# Nanobody variants against the bacterial anti-sigma F factor antagonist

Target, the anti-sigma F factor antagonist: MQIHYETIGNTLVVKLKGELDHHVAERIRVELDEVISNKRSKNLIFDLKDMNFMDSSGIGVIIGRYKSIQKLGGKVAVVQTSNKVDKIFSLAGLYRIISKYETSEDALKCI

Starting nanobody, numbered sequentially rather than by an antibody scheme: QVQLVESGGGMVQPGGSLRLSCAASGFTGKNITNSWVRRAPGKGPEWVSTIFPVDDVTGYADSVKGRFTISRDNAKNTLYLQMNSLKPEDTALYYCARLDEGDSGSFTLHWGQGTQVTVSS

In silico complex, binder last:
């Protein structure tokens, strides 16, 4: 599991590569919280292009960061979801609170 | 066998309140989301509200925001919808839904049979 960060204006772009499951979820949660706090970014984009697998623990990581950003008055988006991840997010109702875009560039224009 | 049973529906005048309940039994999977969905006469299903148990994150349809509150009681394994300031437009059959993750990692969406809410003078 690898994470790459990029700050663009008020938005933190987080690229998640690999598998986000119960084995790594707590470590990833702690790391994301530290980076969000340090960067003081208002908005968050999850780039999931290289996400190979996600379970309910991974959904929880996404939800928890949504909660943190919402407290700051910001928005969270996901981009480049695979068909598998997209179906899980839709079924879980995630798209009711988090917007989906095709690319980070598209998301940056809207959030 | 798994079961979701809604209750608390009824007839109420505009401006009134109702509290819906959805009792869950027989579930062994990890609960991922709990939702309320309604179906008004002659219309398709409309999402009302969702709660994610992991952090108690909630979402609401714009049409009910500020009037409805979704909540859970873990000890009773029961989902609630507090509906205040009810309008005739809220008249519908209200369903609870529950998404679980099973032992194999598959996701399954479960539905109740619904409880009728009627808002009229």
């Amino acid at each position: 599991m690898q994470i790459h960060y990029e700050t663009i204006g008020n938005t933190l772009v987080v690229k998640l590569k690999g598998e986000l499951d119960h084995h790594v979820a707590e470590r990833i949660r702690v790391e994301l919280d530290e980076v969000i706090s340090n960067k003081r970014s208002k908005n968050l984009i999850f780039d999931l292009k290289d996400m190979n697998f996600m379970d309910s623990s991974g959904i929880g990581v996404i939800i928890g960061r949504y909660k943190s950003i919402q407290k700051l008055g910001g928005k969270v988006a996901v981009v480049q979801t695979s068909n598998k991840v997209d179906k899980i997010f839709s079924l879980a109702g995630l798209y009711r609170i988090i917007s989906k875009y095709e690319t980070s560039e598209d998301a940056l224009k809207c959030i | 066998q798994v079961q979701l049973v809604e209750s608390g529906g009824g007839m109420v005048q505009p401006g009134g309140s109702l509290r819906l309940s959805c009792a869950a039994s027989g579930f062994t999977g990890k609960n991922i989301t709990n939702s309320w969905v309604r179906r008004a006469p002659g219309k398709g299903p409309e999402w009302v509200s969702t709660i994610f148990p992991v952090d108690d994150v909630t979402g609401y349809a714009d049409s009910v925001k500020g009037r409805f509150t979704i909540s859970r009681d873990n000890a009773k394994n029961t989902l609630y919808l507090q509906m205040n300031s009810l309008k005739p437009e809220d008249t519908a059959l209200y369903y609870c839904a529950r998404l679980d993750e099973g032992d194999s990692g598959s996701f399954t969406l479960h539905w109740g049979q619904g409880t009728q809410v009627t808002v009229s003078s």

All structures and binding effects described here were computed, and none was measured.

## Design 1: Glu101→Thr/Phe107→Ala

With Glu101→Thr/Phe107→Ala in CDR3, the modelled interaction got much weaker than in the starting nanobody, the first parent. Glu101 had hydrogen-bonded to the side chain and backbone of target Ser56, while Phe107 lay against target Ile59 and Ile88. The variant could not be placed reliably, and the effects of the two changes could not be separated.

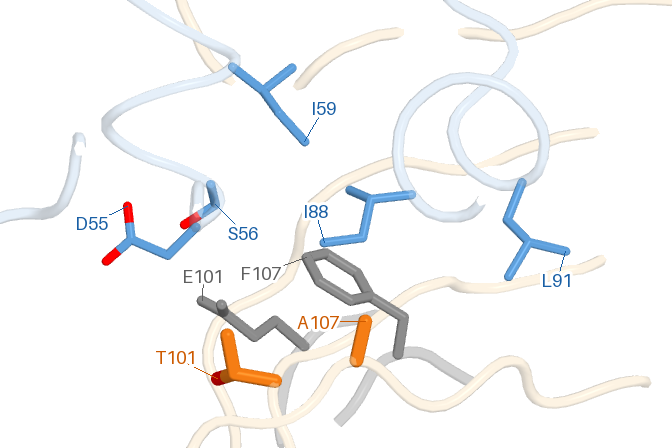
Phe107→Ala and Glu101→Thr, with old side chains gray, new ones orange, and target Asp55, Ser56, Ile59, Ile88 and Leu91 blue. Dashes in these pictures mark polar contacts in a single prediction; only those that persist from model to model count as bonds in the text.

## Design 2: Phe52→Met/Asp55→Asn

The CDR2 pair Phe52→Met/Asp55→Asn was predicted to impair binding severely. In the parent, Phe52 touched target Ile63, Gly93 and Ile97, and the backbone of binder Asp55 hydrogen-bonded to target Lys67. Losing the ring or the negative charge may have mattered, but no dependable structure emerged to show which.

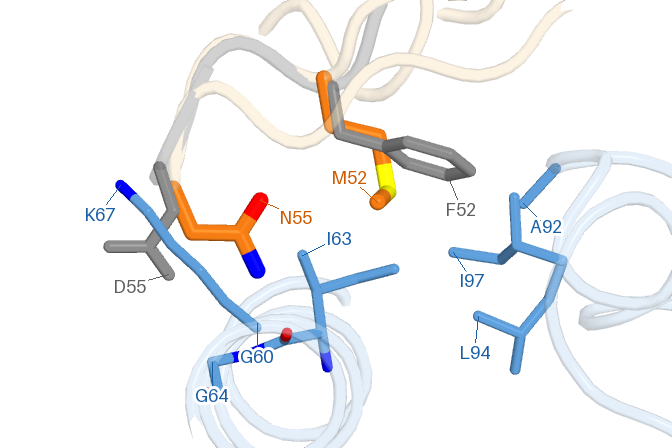
Phe52→Met/Asp55→Asn laid onto the parent's pose, near target Ile63, Lys67 and Ile97.

## Design 3: Gly59→Phe/Phe107→Thr

Computed binding went down with Gly59→Phe/Phe107→Thr. The new CDR2 ring reached target Gly93, Arg96 and Ile97, but Thr107 gave up target Ile59 and Ile88 and only grazed Leu91. Binder Lys30, Phe52 and Val57 also lost contacts, so the added packing apparently fell short of the losses.

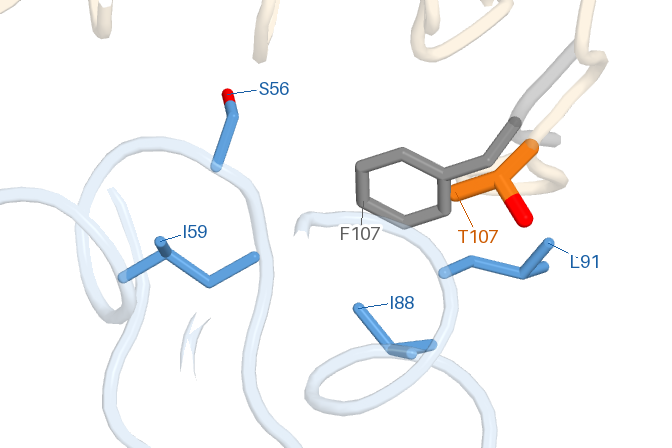
Phe107→Thr beside target Ile59, Ile88 and Leu91.

## Design 4: Val57→Met/Glu101→His

Val57→Met/Glu101→His underperformed badly in silico. The changes replaced a CDR2 valine resting against target Ile63, Tyr66 and Lys67, and the glutamate bonded to target Ser56. The variant's placement was too uncertain to reveal what either new side chain did.

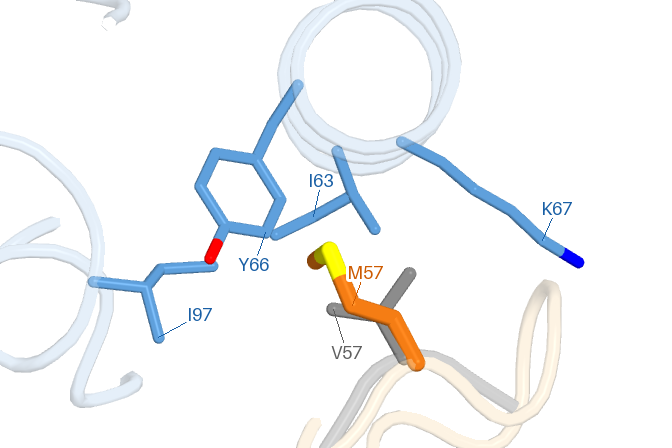
Val57→Met superimposed on the parent's pose, with target Ile63, Tyr66 and Lys67.

## Design 5: Asn31→Tyr

The predicted effect of Asn31→Tyr in CDR1 was negative. Asn31 had no persistent contact with the target and the variant gave no reliable pose, so the contacts did not explain the decline.

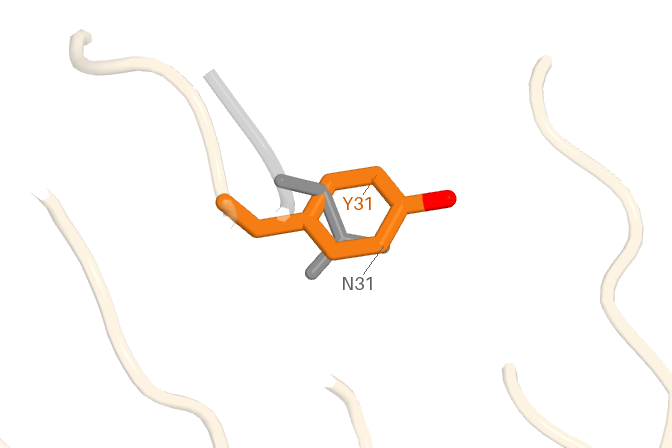
Asn31→Tyr, with no target residue near enough to draw.

## Design 6: Asp55→Glu

Asp55→Glu in the binder made the modelled interaction much stronger. Glu55 kept the backbone hydrogen bond to target Lys67, added a salt bridge to it, and packed against both that lysine and target Ile63. The extra methylene probably supplied the necessary reach. Binder Thr33 also gained a hydrogen bond to the backbone of target Ala92. This design became the parent.

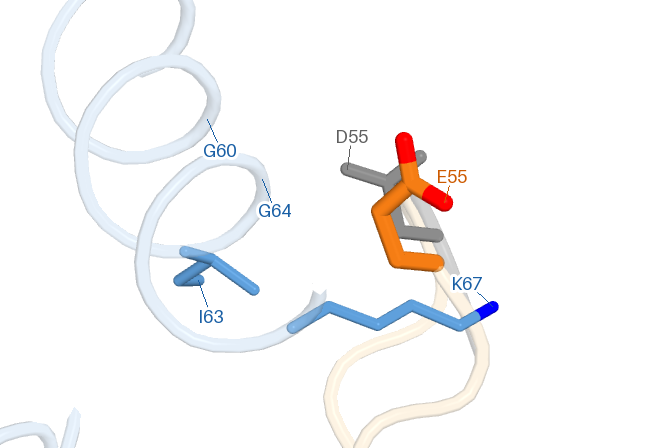
Binder Asp55→Glu among target Gly60, Ile63, Gly64 and Lys67.

## Design 7: Lys30→Tyr/Val57→Tyr

Computed binding fell sharply with Lys30→Tyr/Val57→Tyr. In CDR1, Tyr30 still touched target Ser56 but lacked the lysine's hydrogen bond. Tyr57 formed hydrogen bonds to target Tyr66 and Gln70, yet both it and binder Val54 lost target Ile63, and the bond from binder Thr33 disappeared. The new polar contacts seemed a poor exchange for the old ones.

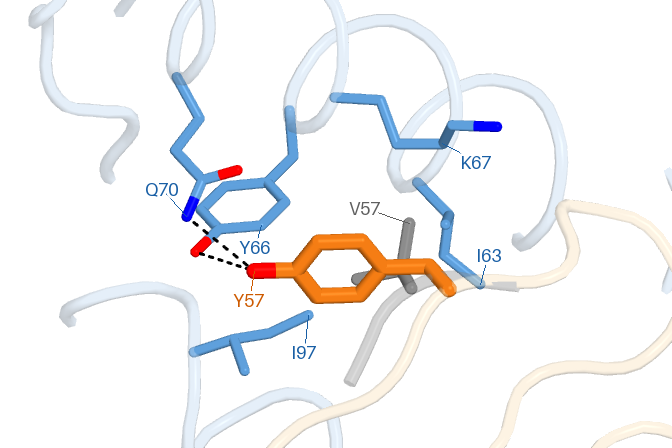
Val57→Tyr with target Ile63, Tyr66, Lys67 and Gln70.

## Design 8: Phe52→Trp/Gly105→Pro

Phe52→Trp/Gly105→Pro outperformed the parent in silico. Trp52 retained most of the hydrophobic packing and hydrogen-bonded to the backbone of target Ala92, which an indole NH can do and a phenyl ring cannot. In CDR3, Pro105 met target Phe53 and Asp55, where glycine had made no lasting contact. Either change could account for the gain, which came despite the loss of the binder's Glu55 salt bridge and Thr33 hydrogen bond. Both were carried forward.

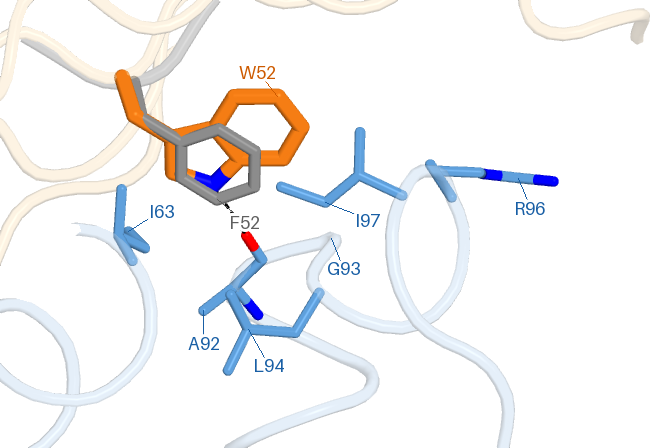
Phe52→Trp near target Ile63, Ala92, Gly93 and Ile97.

## Design 9: Glu55→Trp

Glu55→Trp was predicted to impair binding. Trp55 kept the backbone bond to target Lys67 and lay against target Gly60 and Ile63, while binder Val54 lost those same partners. The bulky ring may have displaced its neighbour.

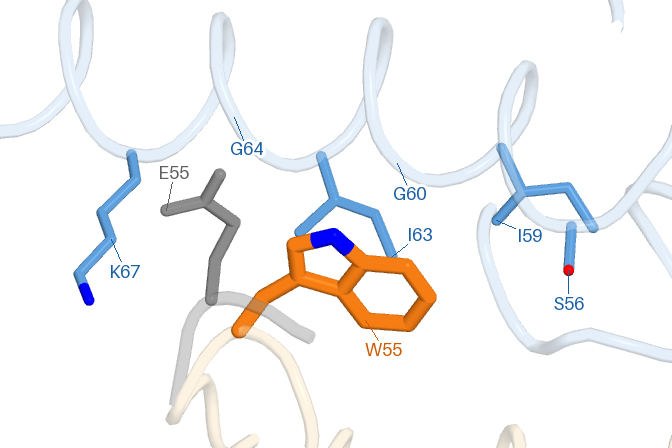
Glu55→Trp beside target Gly60, Ile63, Gly64 and Lys67.

## Design 10: Lys30→Thr

After Lys30→Thr, the modelled interaction became far weaker. The shorter side chain no longer held target Ser56, and the nanobody shifted. Binder Asn31 and Thr33 made new backbone bonds to that serine, but packing on target Ala92 by Thr33 and on target Ile63 and Gly64 by Glu55 was lost. This suggested that Lys30 helped set the binder's orientation.

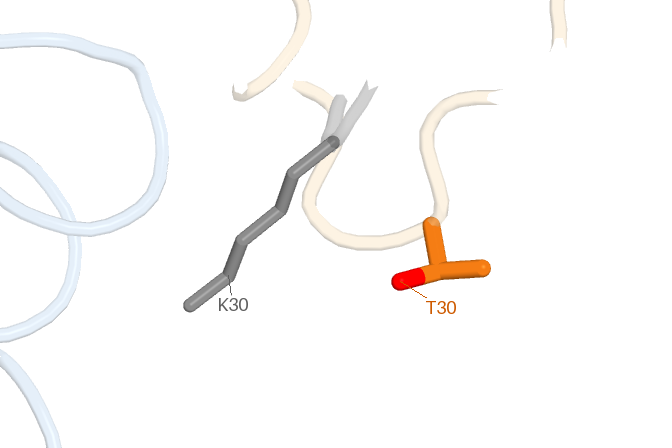
Lys30→Thr, with the parent laid onto the new pose and no target residue close enough to draw.

## Design 11: Val57→Glu/Gly59→Met

Val57→Glu/Gly59→Met had a strongly negative predicted effect. Glu57 kept target Tyr66 but let go of Ile63 and Lys67, while Met59 settled against target Ile97. Binder Val54 also lost target Ile63, and binder Lys30 its hydrogen bond. A carboxylate may suit the valine's largely nonpolar site poorly, though it was not tested alone.

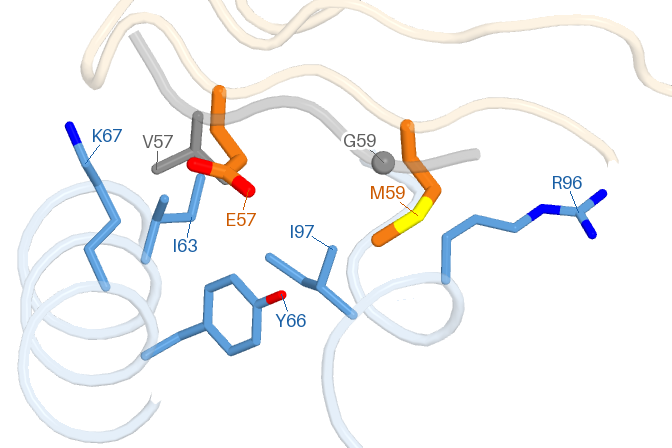
Val57→Glu/Gly59→Met with target Ile63, Tyr66, Lys67 and Ile97.

## Design 12: Thr33→Gln/Ser104→Asp

Computed binding went up with Thr33→Gln/Ser104→Asp. In CDR1, the longer Gln33 stayed against target Ala92 and reached the backbone of target Leu91 with a hydrogen bond. Neither serine nor aspartate at CDR3 position 104 engaged the target consistently. The contacts pointed to the glutamine, but its contribution was not isolated. Both changes entered the parent.

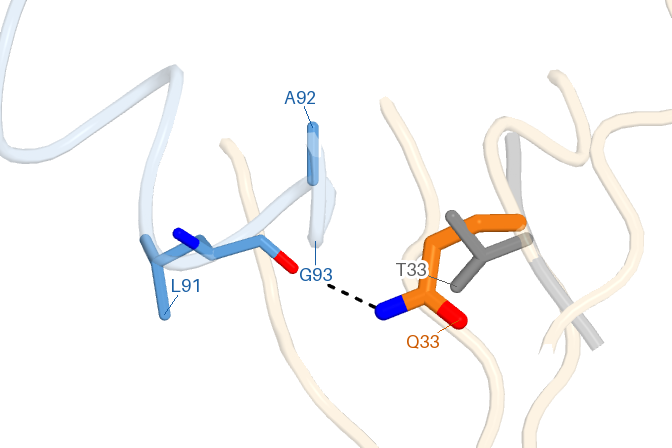
Thr33→Gln next to target Leu91, Ala92 and Gly93.

## Design 13: Phe107→Glu

Phe107→Glu was predicted to impair binding greatly. The ring had covered target Asp55, Ile59 and Ile88, whereas glutamate merely brushed target Leu91, and binder Pro105 lost target Phe53. A negative charge was probably unwelcome on a hydrophobic patch bordered by an aspartate.

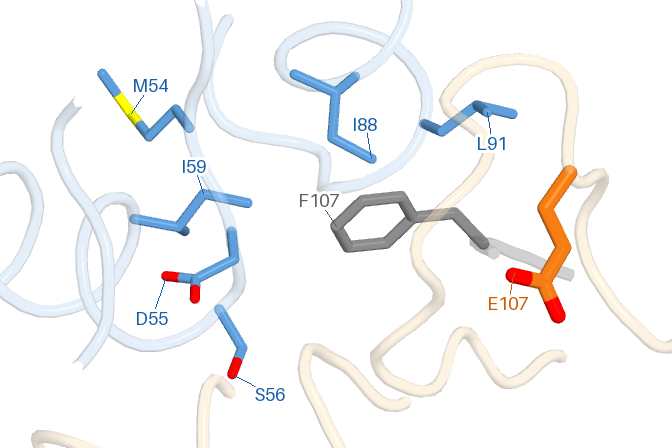
Phe107→Glu facing target Asp55, Ile59, Ile88 and Leu91.

## Design 14: Gly102→Ser

Gly102→Ser left computed binding essentially unchanged. Neither residue at this CDR3 position made sustained contact with the target, and the parent was retained.

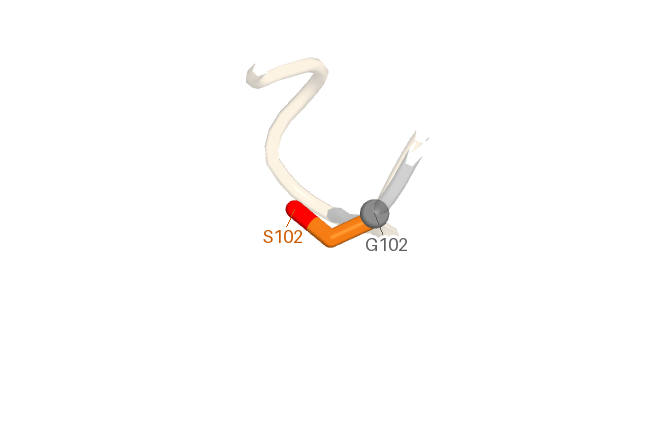
Gly102→Ser, with no target residue within drawing range.

## Design 15: Gln33→Glu/Phe107→Leu

In silico, Gln33→Glu/Phe107→Leu underperformed the parent. Glu33 lost the bond to the backbone of target Leu91, consistent with a carboxylate lacking the amide's hydrogen-bond donor. Leu107 rested on target Leu91 instead of Asp55, Ile59 and Ile88. Either loss could have contributed.

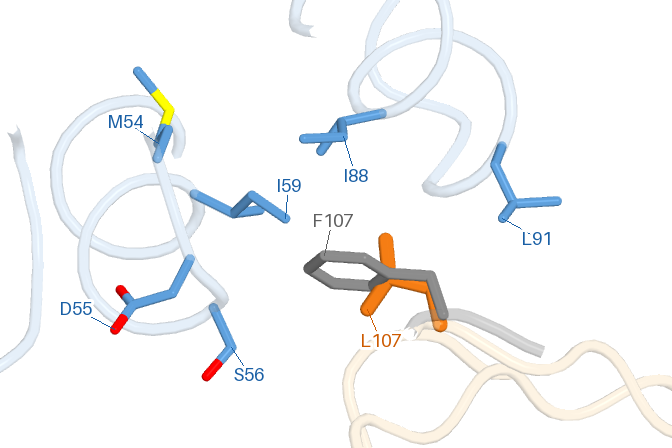
Phe107→Leu with target Asp55, Ile59, Ile88 and Leu91.

## Design 16: Glu55→His/Glu101→Thr

The modelled interaction got much weaker with Glu55→His/Glu101→Thr. His55 gained a hydrogen bond to the backbone of target Gly60, but Thr101 only touched target Ser56, without the glutamate's hydrogen bonds. Binder Ile32, Trp52 and Val54 lost some packing too. Any relief from removing a negative charge near target Asp55 was apparently outweighed.

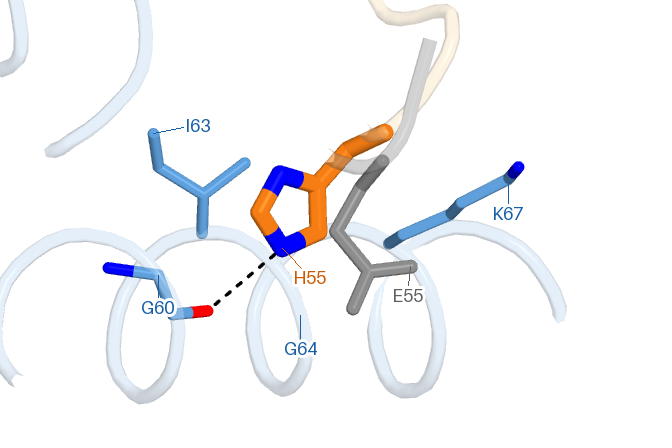
Glu55→His near target Gly60, Ile63, Gly64 and Lys67.

## Design 17: Trp52→Ser/Leu99→Gly

For Trp52→Ser/Leu99→Gly, the predicted effect was large and negative. Trp52 had contacted target Ile63, Ala92, Gly93, Leu94 and Ile97, and Leu99 in CDR3 had leaned on target Leu91 and Ala92. Shrinking both likely removed much of the hydrophobic interface, although no trustworthy pose was available to confirm it.

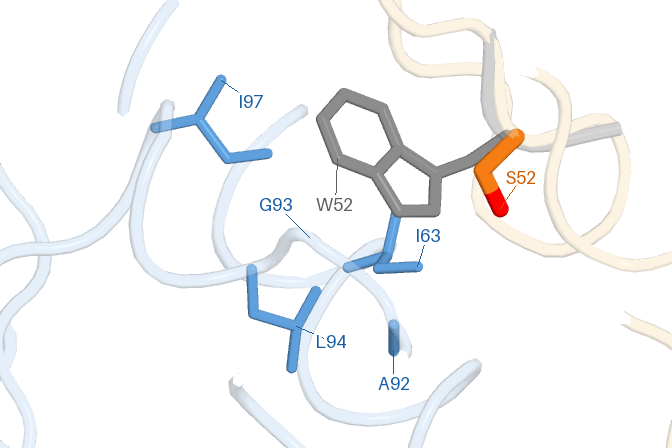
Trp52→Ser overlaid on the parent's pose, with target Ile63, Ala92, Leu94 and Ile97.

## Design 18: Gly59→Ser/Phe107→Leu

Gly59→Ser/Phe107→Leu performed about as well as the parent in silico. Ser59 hydrogen-bonded to the backbone of target Arg96, where glycine had only skimmed target Ile97. Leu107 again traded the ring's contacts for target Leu91. A gain may have offset a loss, or both changes may have been nearly neutral. Neither was kept.

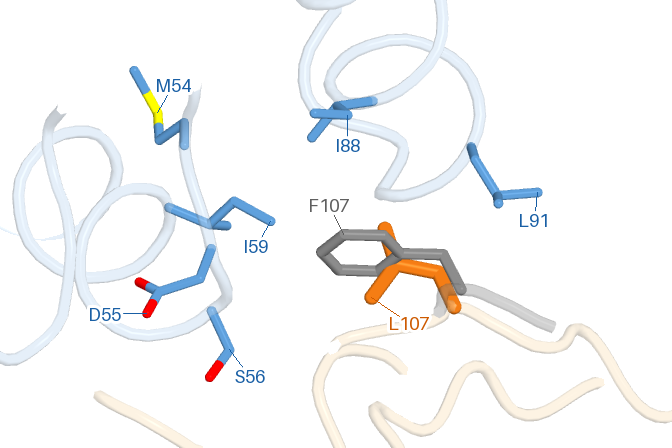
Phe107→Leu beside target Ile59, Ile88 and Leu91.

## The best design and what the predictions favor

Design 12 ranked highest, with predicted binding far stronger than that of the starting nanobody. It carried Thr33→Gln/Phe52→Trp/Asp55→Glu/Ser104→Asp/Gly105→Pro, and its interface was modelled with confidence.

Final sequence: QVQLVESGGGMVQPGGSLRLSCAASGFTGKNIQNSWVRRAPGKGPEWVSTIWPVEDVTGYADSVKGRFTISRDNAKNTLYLQMNSLKPEDTALYYCARLDEGDDPSFTLHWGQGTQVTVSS

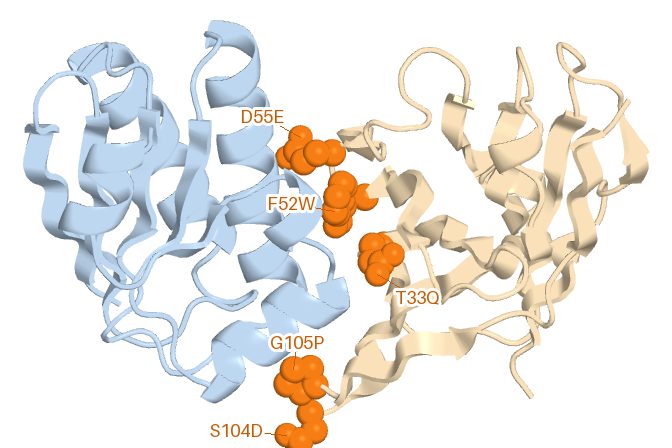
The final complex, with the target pale blue, the binder pale orange and side chains that differ from the start as orange spheres.

The predictions favored hydrophobic cover for this mostly helical site. That meant tryptophan at binder position 52 against target Ile63 and Ile97, compact valines at 54 and 57 beside target Ile63, and leucine at 99 on target Leu91 and Ala92. Phenylalanine at 107 covered target Ile59 and Ile88, and leucine matched it only alongside binder Ser59. Proline at 105 extended the packing to target Phe53.

Around this core, they favored long polar binder side chains: Glu55 near target Lys67, Gln33 at the backbone of target Leu91, and Lys30 and Glu101 at target Ser56. Single changes supported Lys30, Glu55 and Phe107, while the other preferences rested on paired changes or contacts alone.

The predictions disfavored charges on the hydrophobic patches, small residues in the core, shortened partners for target Ser56, and bulky substitutions that gained contacts at the expense of existing packing on target Ile63.